Client: The target is an acetyltransferase from Streptomycetaceae. Where does my 68-residue minibinder sit on it?

Target sequence: MTAVSKRVPAAITTERLVLRLFGPGDADDRYAYQSLPEVARYLYRPPLTREACAESIAARAGGTDWRADGDSLLLAVCRADEPGVMGEVVLTLRSAHARQAEIGWVFNPRYAGQGYATEAASALISLAFGQLDAHRVFARLDVLNTASVRVCERLGMRREAHLIDNDLDGDRWGSEYVYALLAREWTG

Starting binder: MGILAYMKRYLAEAERELKTADGRDAERLRSDILLVRYLIWRYKAYGVPDDIFKEYFFLIMGRPIPDD

Computed backbone of the complex, before any changes:
């Protein structure tokens, strides 16, 4: 089944959070965490420049399609009672045919330990299985990224793979876990 | 009506409607209330030009702020 073009929500809310498209004025907050080496350490890329943060925000200003492999929804994560960006979640359509989506997240370390990543990822998974009609949602993460491993486990995701030396992170061979959920397993 | 005044009126109306709403109507209203509260704070905090803010509001809420 080919993916049907659907109106992707520009915002979703949780008990404490607003997840919404990045907009004008967000670049500095995004740069504040994306420029940190410790944030980029497990992302297999260098920290982002201020220009890269601003450019990707501008490129997405027209909203998000969810139709073709590689389409992605990137949402800023904010507390509902504060304007600042604490981090981001991303959902990428990996196979429209097989209804497979990949989820990821990046958070400013200053907001760690509050359950925000789990809460935000849970909302995005509910969107994926609900409105976007995904069959399976999965995450790939470096085995050393223990904070993200804990988020996957709190979400009830199953560890399906341990990929040994499957990618280069600079000059280091990295290993990854694959965690996954099926739509029929998700309780919300 | 100015942008801030419109959003404050929208919020007040949504809060009033929520008092008697149930089911999906209540869920929609709670989400709208959180989003508009956030957009009010964003408008005050970020100082972007009004036309740029209106475009963002439309993107987030799916409806425009009326002219005048």
């Amino acid at each position: 089944m080919t993916a049907v073009s659907k109106r992707v929500p520009a915002a979703i809310t949780t008990e404490r959070l607003v997840l919404r498209l990045f907009g004008p004025g967000d670049a500095d907050d995004r740069y504040a965490y994306q420029s940190l080496p410790e944030v980029a350490r497990y992302l297999y890329r260098p920290p982002l420049t201020r220009e890269a943060c601003a450019e990707s925000i501008a490129a997405r200003a027209g909203g998000t399609d969810w139709r073709a492999d590689g389409d992605s929804l990137l949402l800023a994560v904010c507390r509902a009672d504060e304007p600042g960006v604490m981090g981001e979640v991303v959902l990428t359509l990996r196979s429209a045919h097989a209804r497979q989506a990949e989820i990821g997240w990046v958070f400013n370390p200053r907001y760690a330990g509050q359950g925000y990543a789990t809460e935000a990822a849970s909302a995005l998974i509910s969107l994926a299985f609900g409105q976007l009609d995904a069959h399976r949602v999965f995450a790939r993460l470096d085995v050393l990224n223990t904070a993200s491993v804990r988020v996957c486990e709190r979400l009830g995701m199953r560890r399906e793979a341990h990929l040994i030396d499957n990618d280069l992170d600079g000059d280091r061979w990295g290993s990854e876990y694959v965690y996954a959920l099926l739509a029929r397993e998700w309780t919300g | 009506m100015g942008i801030l005044a419109y959003m404050k009126r929208y919020l007040a109306e949504a809060e009033r409607e929520l008092k008697t709403a149930d089911g999906r109507d209540a869920e929609r209203l709670r989400s709208d209330i959180l989003l508009v509260r956030y957009l009010i704070w964003r408008y005050k905090a970020y100082g972007v030009p009004d036309d740029i803010f209106k475009e963002y509001f439309f993107l987030i809420m799916g409806r425009p702020i009326p002219d005048d």

Consultant: It covers the target's strand residues Thr13, Val18, Arg20 and Cys78, the loops around Pro24 and Pro83, and the helical residues Asp26 and Asp29. All the structures and binding effects we discuss are computed, not measured.

Client: With the starting binder as the reference, what do Ser31Asn and Arg42Tyr in its second helix do?

Consultant: Predicted binding is far weaker. In the reference, Ser31 hydrogen-bonds to target Thr13, while Arg42 forms a salt bridge with target Asp26 and bonds to the backbone of Pro24. The variant cannot be placed reliably, so neither mutation can be singled out.

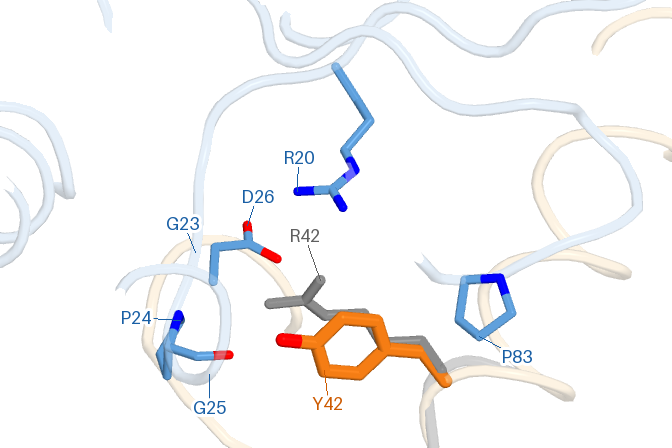
Arg42Tyr overlaid on the reference pose, with the old side chain gray, the new one orange and target residues, including Arg20, Pro24 and Asp26, blue. Here and below, any dashes link polar atoms that lie close in one sampled model; the text follows the consensus of the predictions, so the two can differ.

Client: What about Tyr38Ile in the second helix with Leu59Asp in the third?

Consultant: They bring a large predicted loss. Tyr38 lies against target Arg20, Cys78, Glu82 and Pro83, hydrogen-bonding to Arg20 and the Pro83 backbone, while Leu59 rests on target Leu21. The new pose is uncertain, but isoleucine's side chain cannot make those bonds, and aspartate puts a charge where a nonpolar contact was. Either could contribute.

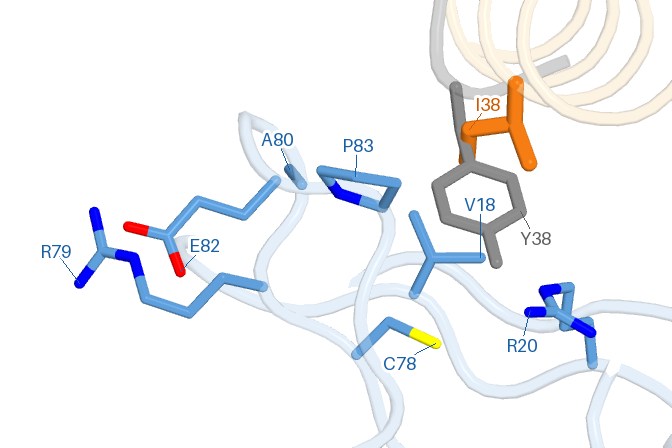
Tyr38Ile beside target Arg20, Cys78, Glu82 and Pro83.

Client: And Tyr46Gln, in the loop between those helices, with Tyr56Thr in the third?

Consultant: Predicted affinity falls sharply. Tyr46 hydrogen-bonds to target Asp29 and the Pro83 backbone. Tyr56 bonds to target Arg20 and the Leu21 backbone while covering Gly23 and Pro24. Smaller side chains may not reach these partners, though there is no dependable pose to confirm it.

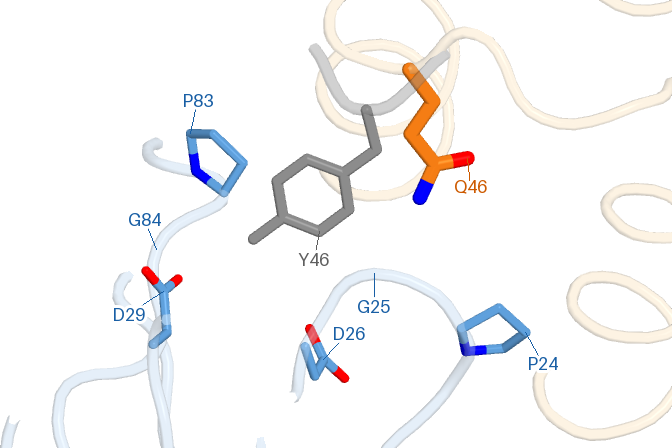
Tyr46Gln overlaid on the reference pose, near target Gly25, Asp29 and Pro83.

Client: How does Tyr38His fare?

Consultant: It is predicted to strengthen binding greatly, and becomes the reference. Histidine keeps the hydrogen bond to target Arg20, adds contact with Val18, and bonds to the backbone of Arg79 and Glu82 instead of Pro83. Nearby, binder Leu34 reaches target Ala80, Leu35 meets target Val18, and Trp41 bonds to the target's Asp81 backbone. A compact ring with polar nitrogens seems to fit this loop more closely.

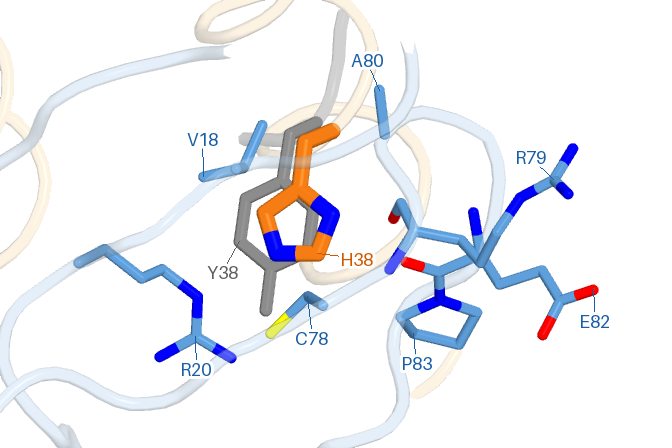
Tyr38His among target Val18, Arg20, Arg79 and Glu82.

Client: What does Arg42Ile do on that background?

Consultant: Predicted binding is about the same, so the reference stands. Isoleucine still touches target Arg20 and Pro83 but gives up the Asp26 salt bridge and the bond to Pro24. It also removes a positive charge close to Arg20, which may offset those losses.

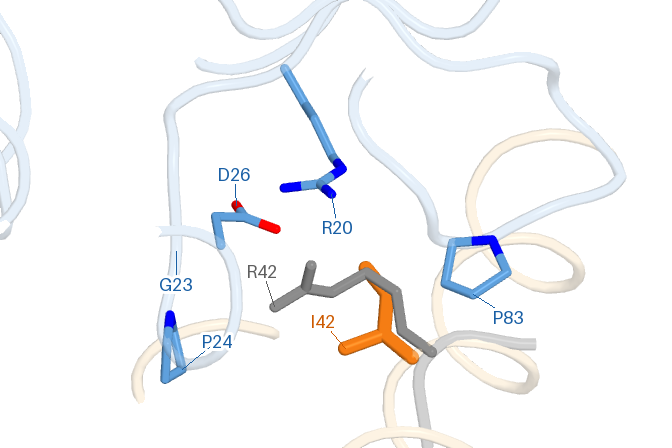
Arg42Ile near target Arg20, Asp26 and Pro83.

Client: And Leu34Tyr, earlier in the second helix?

Consultant: That mutation is predicted to impair binding severely. Leu34 sits against target Thr13 and Ala80. The space may be too tight for an aromatic ring, but that is an inference, since the variant has no trustworthy placement.

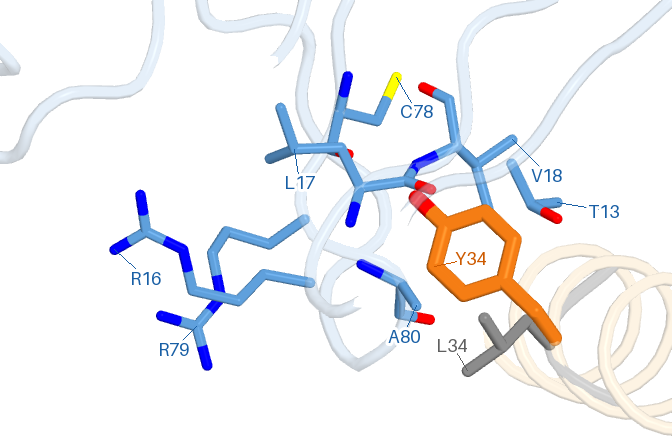
Leu34Tyr overlaid on the reference pose, beside target Thr13, Val18 and Ala80.

Client: What happens with His38Ser?

Consultant: Predicted binding is much weaker. Serine touches target Val18 and Ala80, with a main-chain hydrogen bond to the latter, but loses histidine's contacts with Arg20, Cys78 and Pro83 and its bonds to Arg79 and Glu82. It appears too short to bridge the strand and the loop.

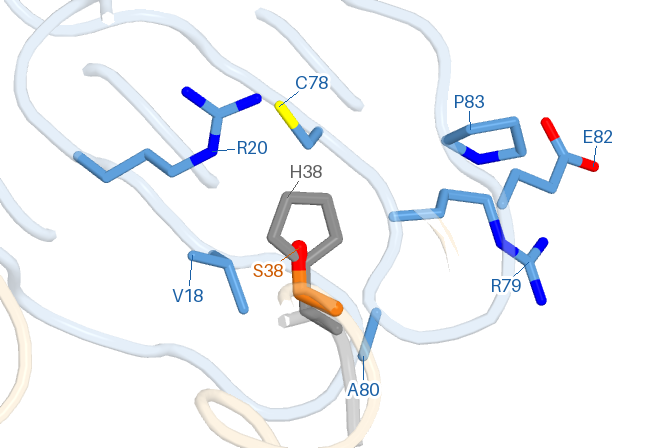
His38Ser among target Val18, Arg20, Ala80 and Pro83.

Client: How about Leu34Thr together with Arg42Val?

Consultant: Predicted affinity rises, and both mutations join His38 in the reference. Thr34 stays on target Thr13 but leaves Ala80. Val42 keeps only target Pro83, shedding the Asp26 salt bridge along with the like-charge approach to Arg20. Binder His38 gains a bond to the target's Ala80 backbone, and Tyr56 reaches target Phe22. Smaller side chains may let the binder settle better, although the credit belongs to the pair.

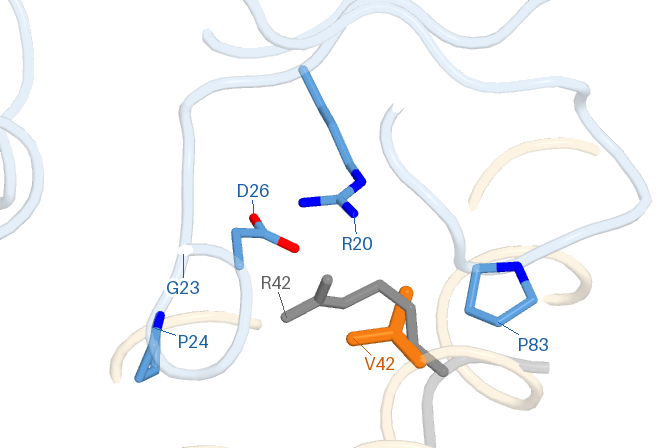
Arg42Val near target Arg20, Asp26 and Pro83.

Client: What of Ile52Val and Tyr56Glu, both in the third helix?

Consultant: This variant is predicted to weaken binding. Val52 still touches target Pro24. Glu56 forms a salt bridge with target Arg20, but lies near the negative Asp26 and loses tyrosine's bond to Leu21 and its cover of Phe22, Gly23 and Pro24. That suggests position 56 is responsible, without isolating it.

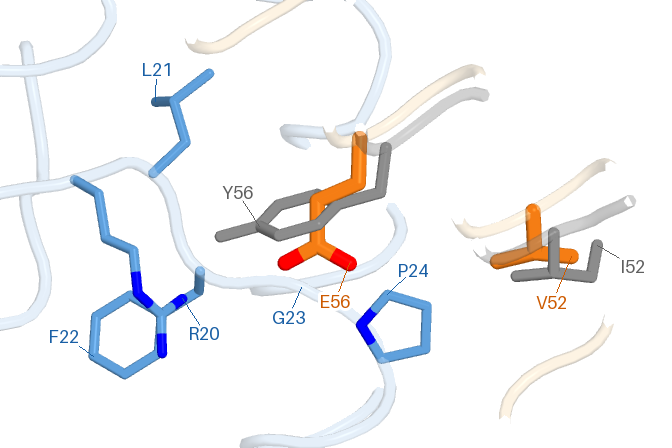
Tyr56Glu and Ile52Val along target Arg20 through Pro24.

Client: And Ala45Val, at the end of the second helix?

Consultant: It gives a predicted loss. Either residue touches target Pro83, and binder Tyr56 loses contact with target Phe22. The extra bulk might shift the binder, but the contacts offer no clear explanation.

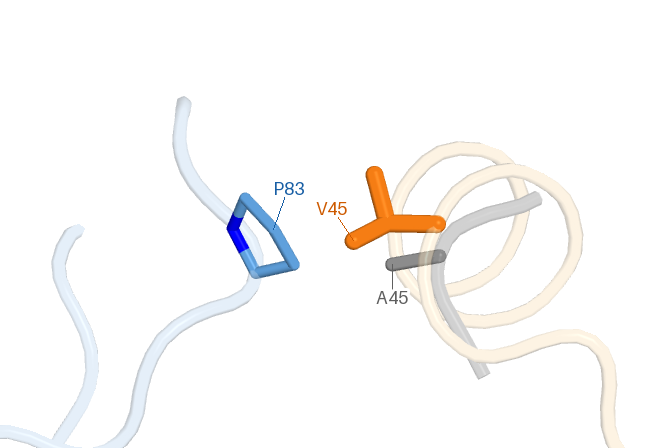
Ala45Val beside target Pro83.

Client: How does Leu59Ile compare?

Consultant: Predicted affinity is essentially unchanged, and the reference keeps leucine. Where leucine rests against target Leu21, isoleucine only grazes Ala10, Leu21, Ala61 and Gly62. Close packing here seems to matter little.

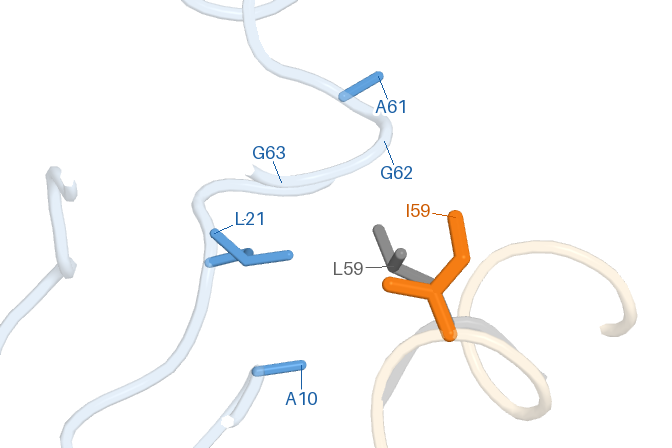
Leu59Ile near target Ala10, Leu21, Ala61 and Gly62.

Client: What about His38Asp with Val42Ile?

Consultant: The predicted loss is large. In the reference, His38 bonds to target Arg20 and the backbone of Arg79, Ala80 and Glu82, while Val42 touches target Pro83. No reliable pose emerges for the variant. Aspartate is the likelier cause, since it lacks the ring and brings negative charge toward an acidic loop, whereas Ile42 is tolerated on an earlier background.

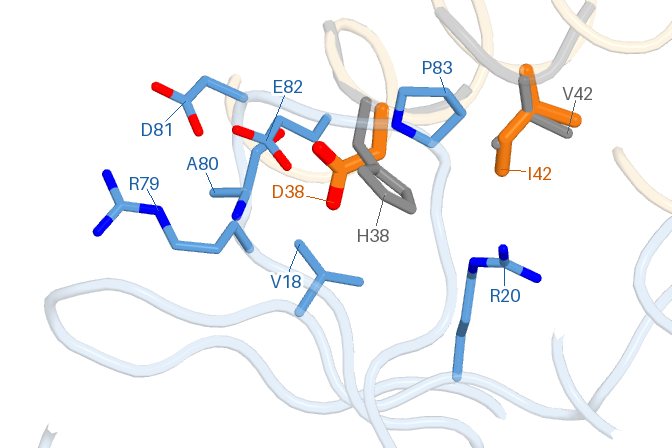
His38Asp and Val42Ile overlaid on the reference pose, near target Arg20, Asp81, Glu82 and Pro83.

Client: And Tyr46Thr with Tyr56Val?

Consultant: Together they are predicted to impair binding greatly. Thr46 merely brushes target Gly25, losing the hydrogen bonds tyrosine makes to Asp26, Asp29 and the Pro83 backbone. Val56 hardly reaches target Gly23 and Pro24, and no longer bonds to Arg20 or Leu21. Both look too short, though their separate costs are unknown.

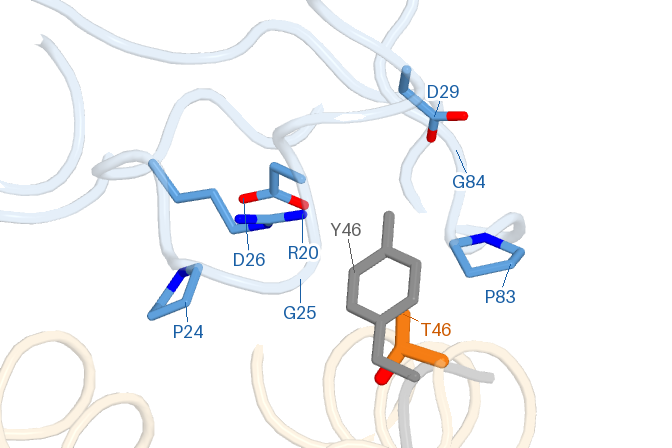
Tyr46Thr near target Gly25, Asp26, Asp29 and Pro83.

Client: What does Tyr46His do alone?

Consultant: Predicted binding holds level, and the reference keeps tyrosine. Histidine lies against target Gly25 and bonds to its backbone, in place of the bonds to Asp26, Asp29 and Pro83. Those therefore seem replaceable, which hints that losing Tyr56 matters in the paired variants.

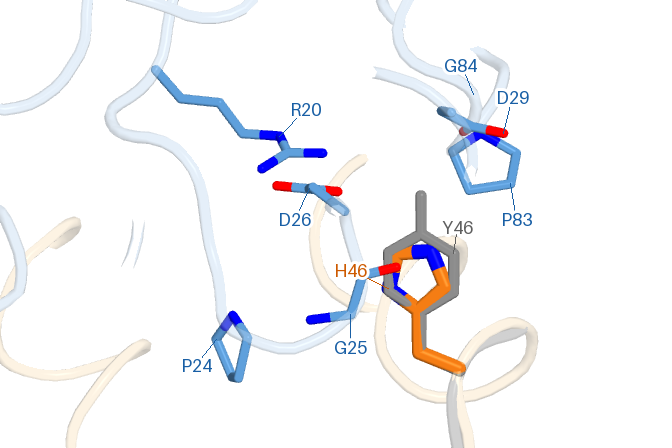
Tyr46His near target Gly25, Asp26 and Asp29.

Client: And Leu59Thr?

Consultant: There is no appreciable predicted change, so leucine stays. Threonine only skims target Ala10, Leu21 and Ala61. As with isoleucine, loosening this contact appears to cost little, even with a small polar side chain.

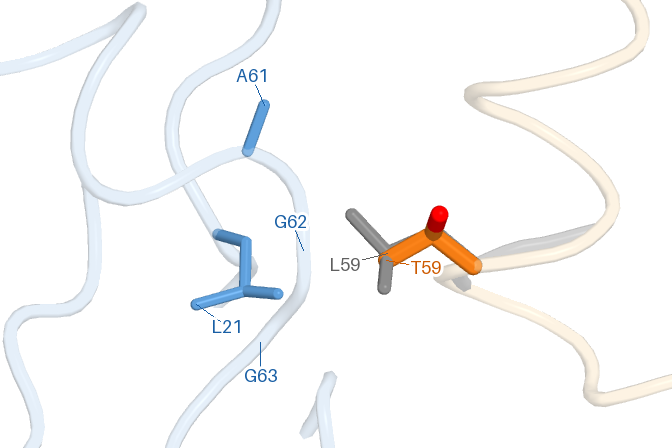
Leu59Thr near target Leu21 and Ala61.

Client: How does Trp41Leu, in the second helix, fare?

Consultant: It is predicted to improve binding and is carried into the reference. Tryptophan touches target Asp81 and Pro83; leucine keeps these and adds Glu82, although binder His38 loses its bond to target Arg79. The smaller nonpolar side chain may follow the loop's contour better.

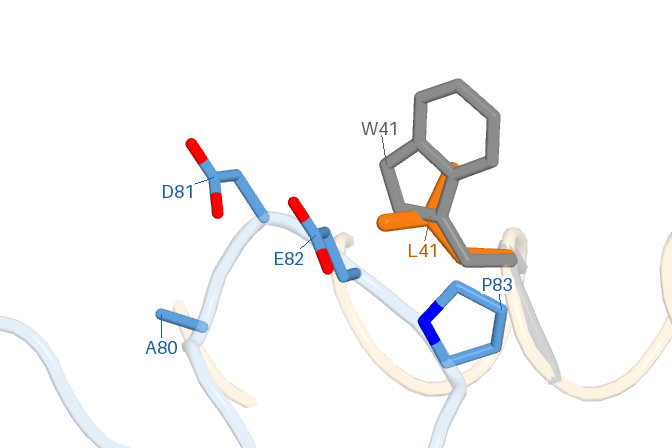
Trp41Leu against target Asp81, Glu82 and Pro83.

Client: What does His38Tyr do in this setting?

Consultant: Predicted affinity falls. Tyrosine still bonds to target Arg20, but swaps the backbone bonds to Ala80 and Glu82 for a bond to Pro83. Binder Leu41 and Val42 both lose target Pro83, and Tyr56 loses target Phe22. The longer side chain probably holds its neighbours away from the surface.

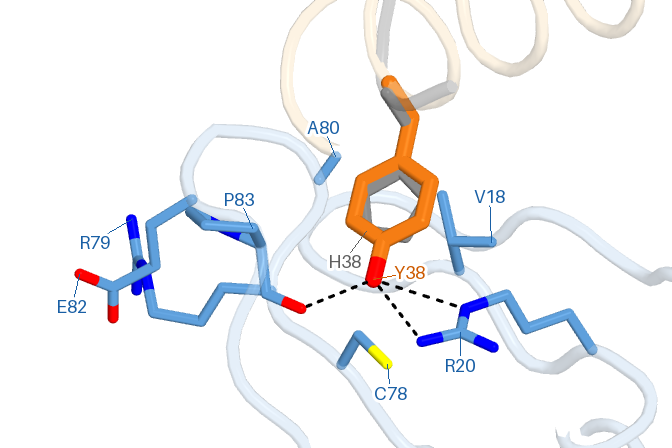
His38Tyr among target Arg20, Ala80, Glu82 and Pro83.

Client: Which design is best overall?

Consultant: The one carrying Leu34Thr, Tyr38His, Trp41Leu and Arg42Val. Its predicted binding is far stronger than the starting binder's, and its interface is modelled with confidence.

Final binder: MGILAYMKRYLAEAERELKTADGRDAERLRSDITLVRHLILVYKAYGVPDDIFKEYFFLIMGRPIPDD

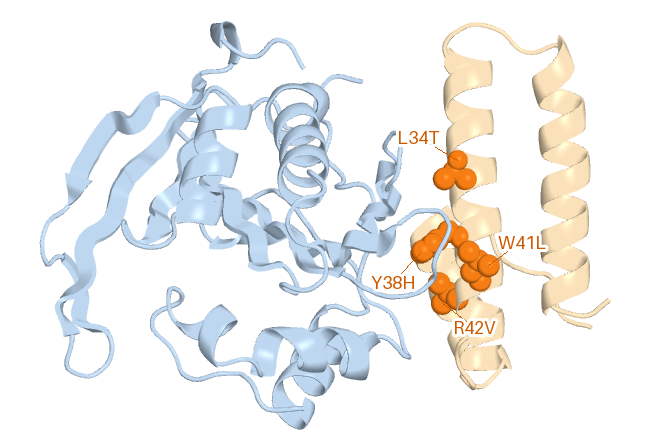
The whole final complex, with the target pale blue, the binder pale orange and the side chains that differ from the start as orange spheres.

Client: So what does this target want from a binder?

Consultant: The predictions most clearly favor histidine at binder position 38, linking target Arg20 to the backbone around Ala80 and Glu82. Tyrosine does less well there, and serine much less. Around it they favor modest side chains: Leu41, Val42 and Ala45 against target Pro83, and Thr34 against target Thr13, with Thr34 and Val42 supported only as a pair.

They also favor keeping Tyr56, which bonds to target Arg20 and covers Phe22 through Pro24, though that evidence comes from paired mutations. Binder position 46 accepts tyrosine or histidine, and position 59 accepts leucine, isoleucine or threonine.

They argue against a bulky ring at 34 and added bulk at 45 and, less directly, against acidic residues at 38 or 56. Shortening Tyr46 and Tyr56 together is predicted to weaken binding greatly.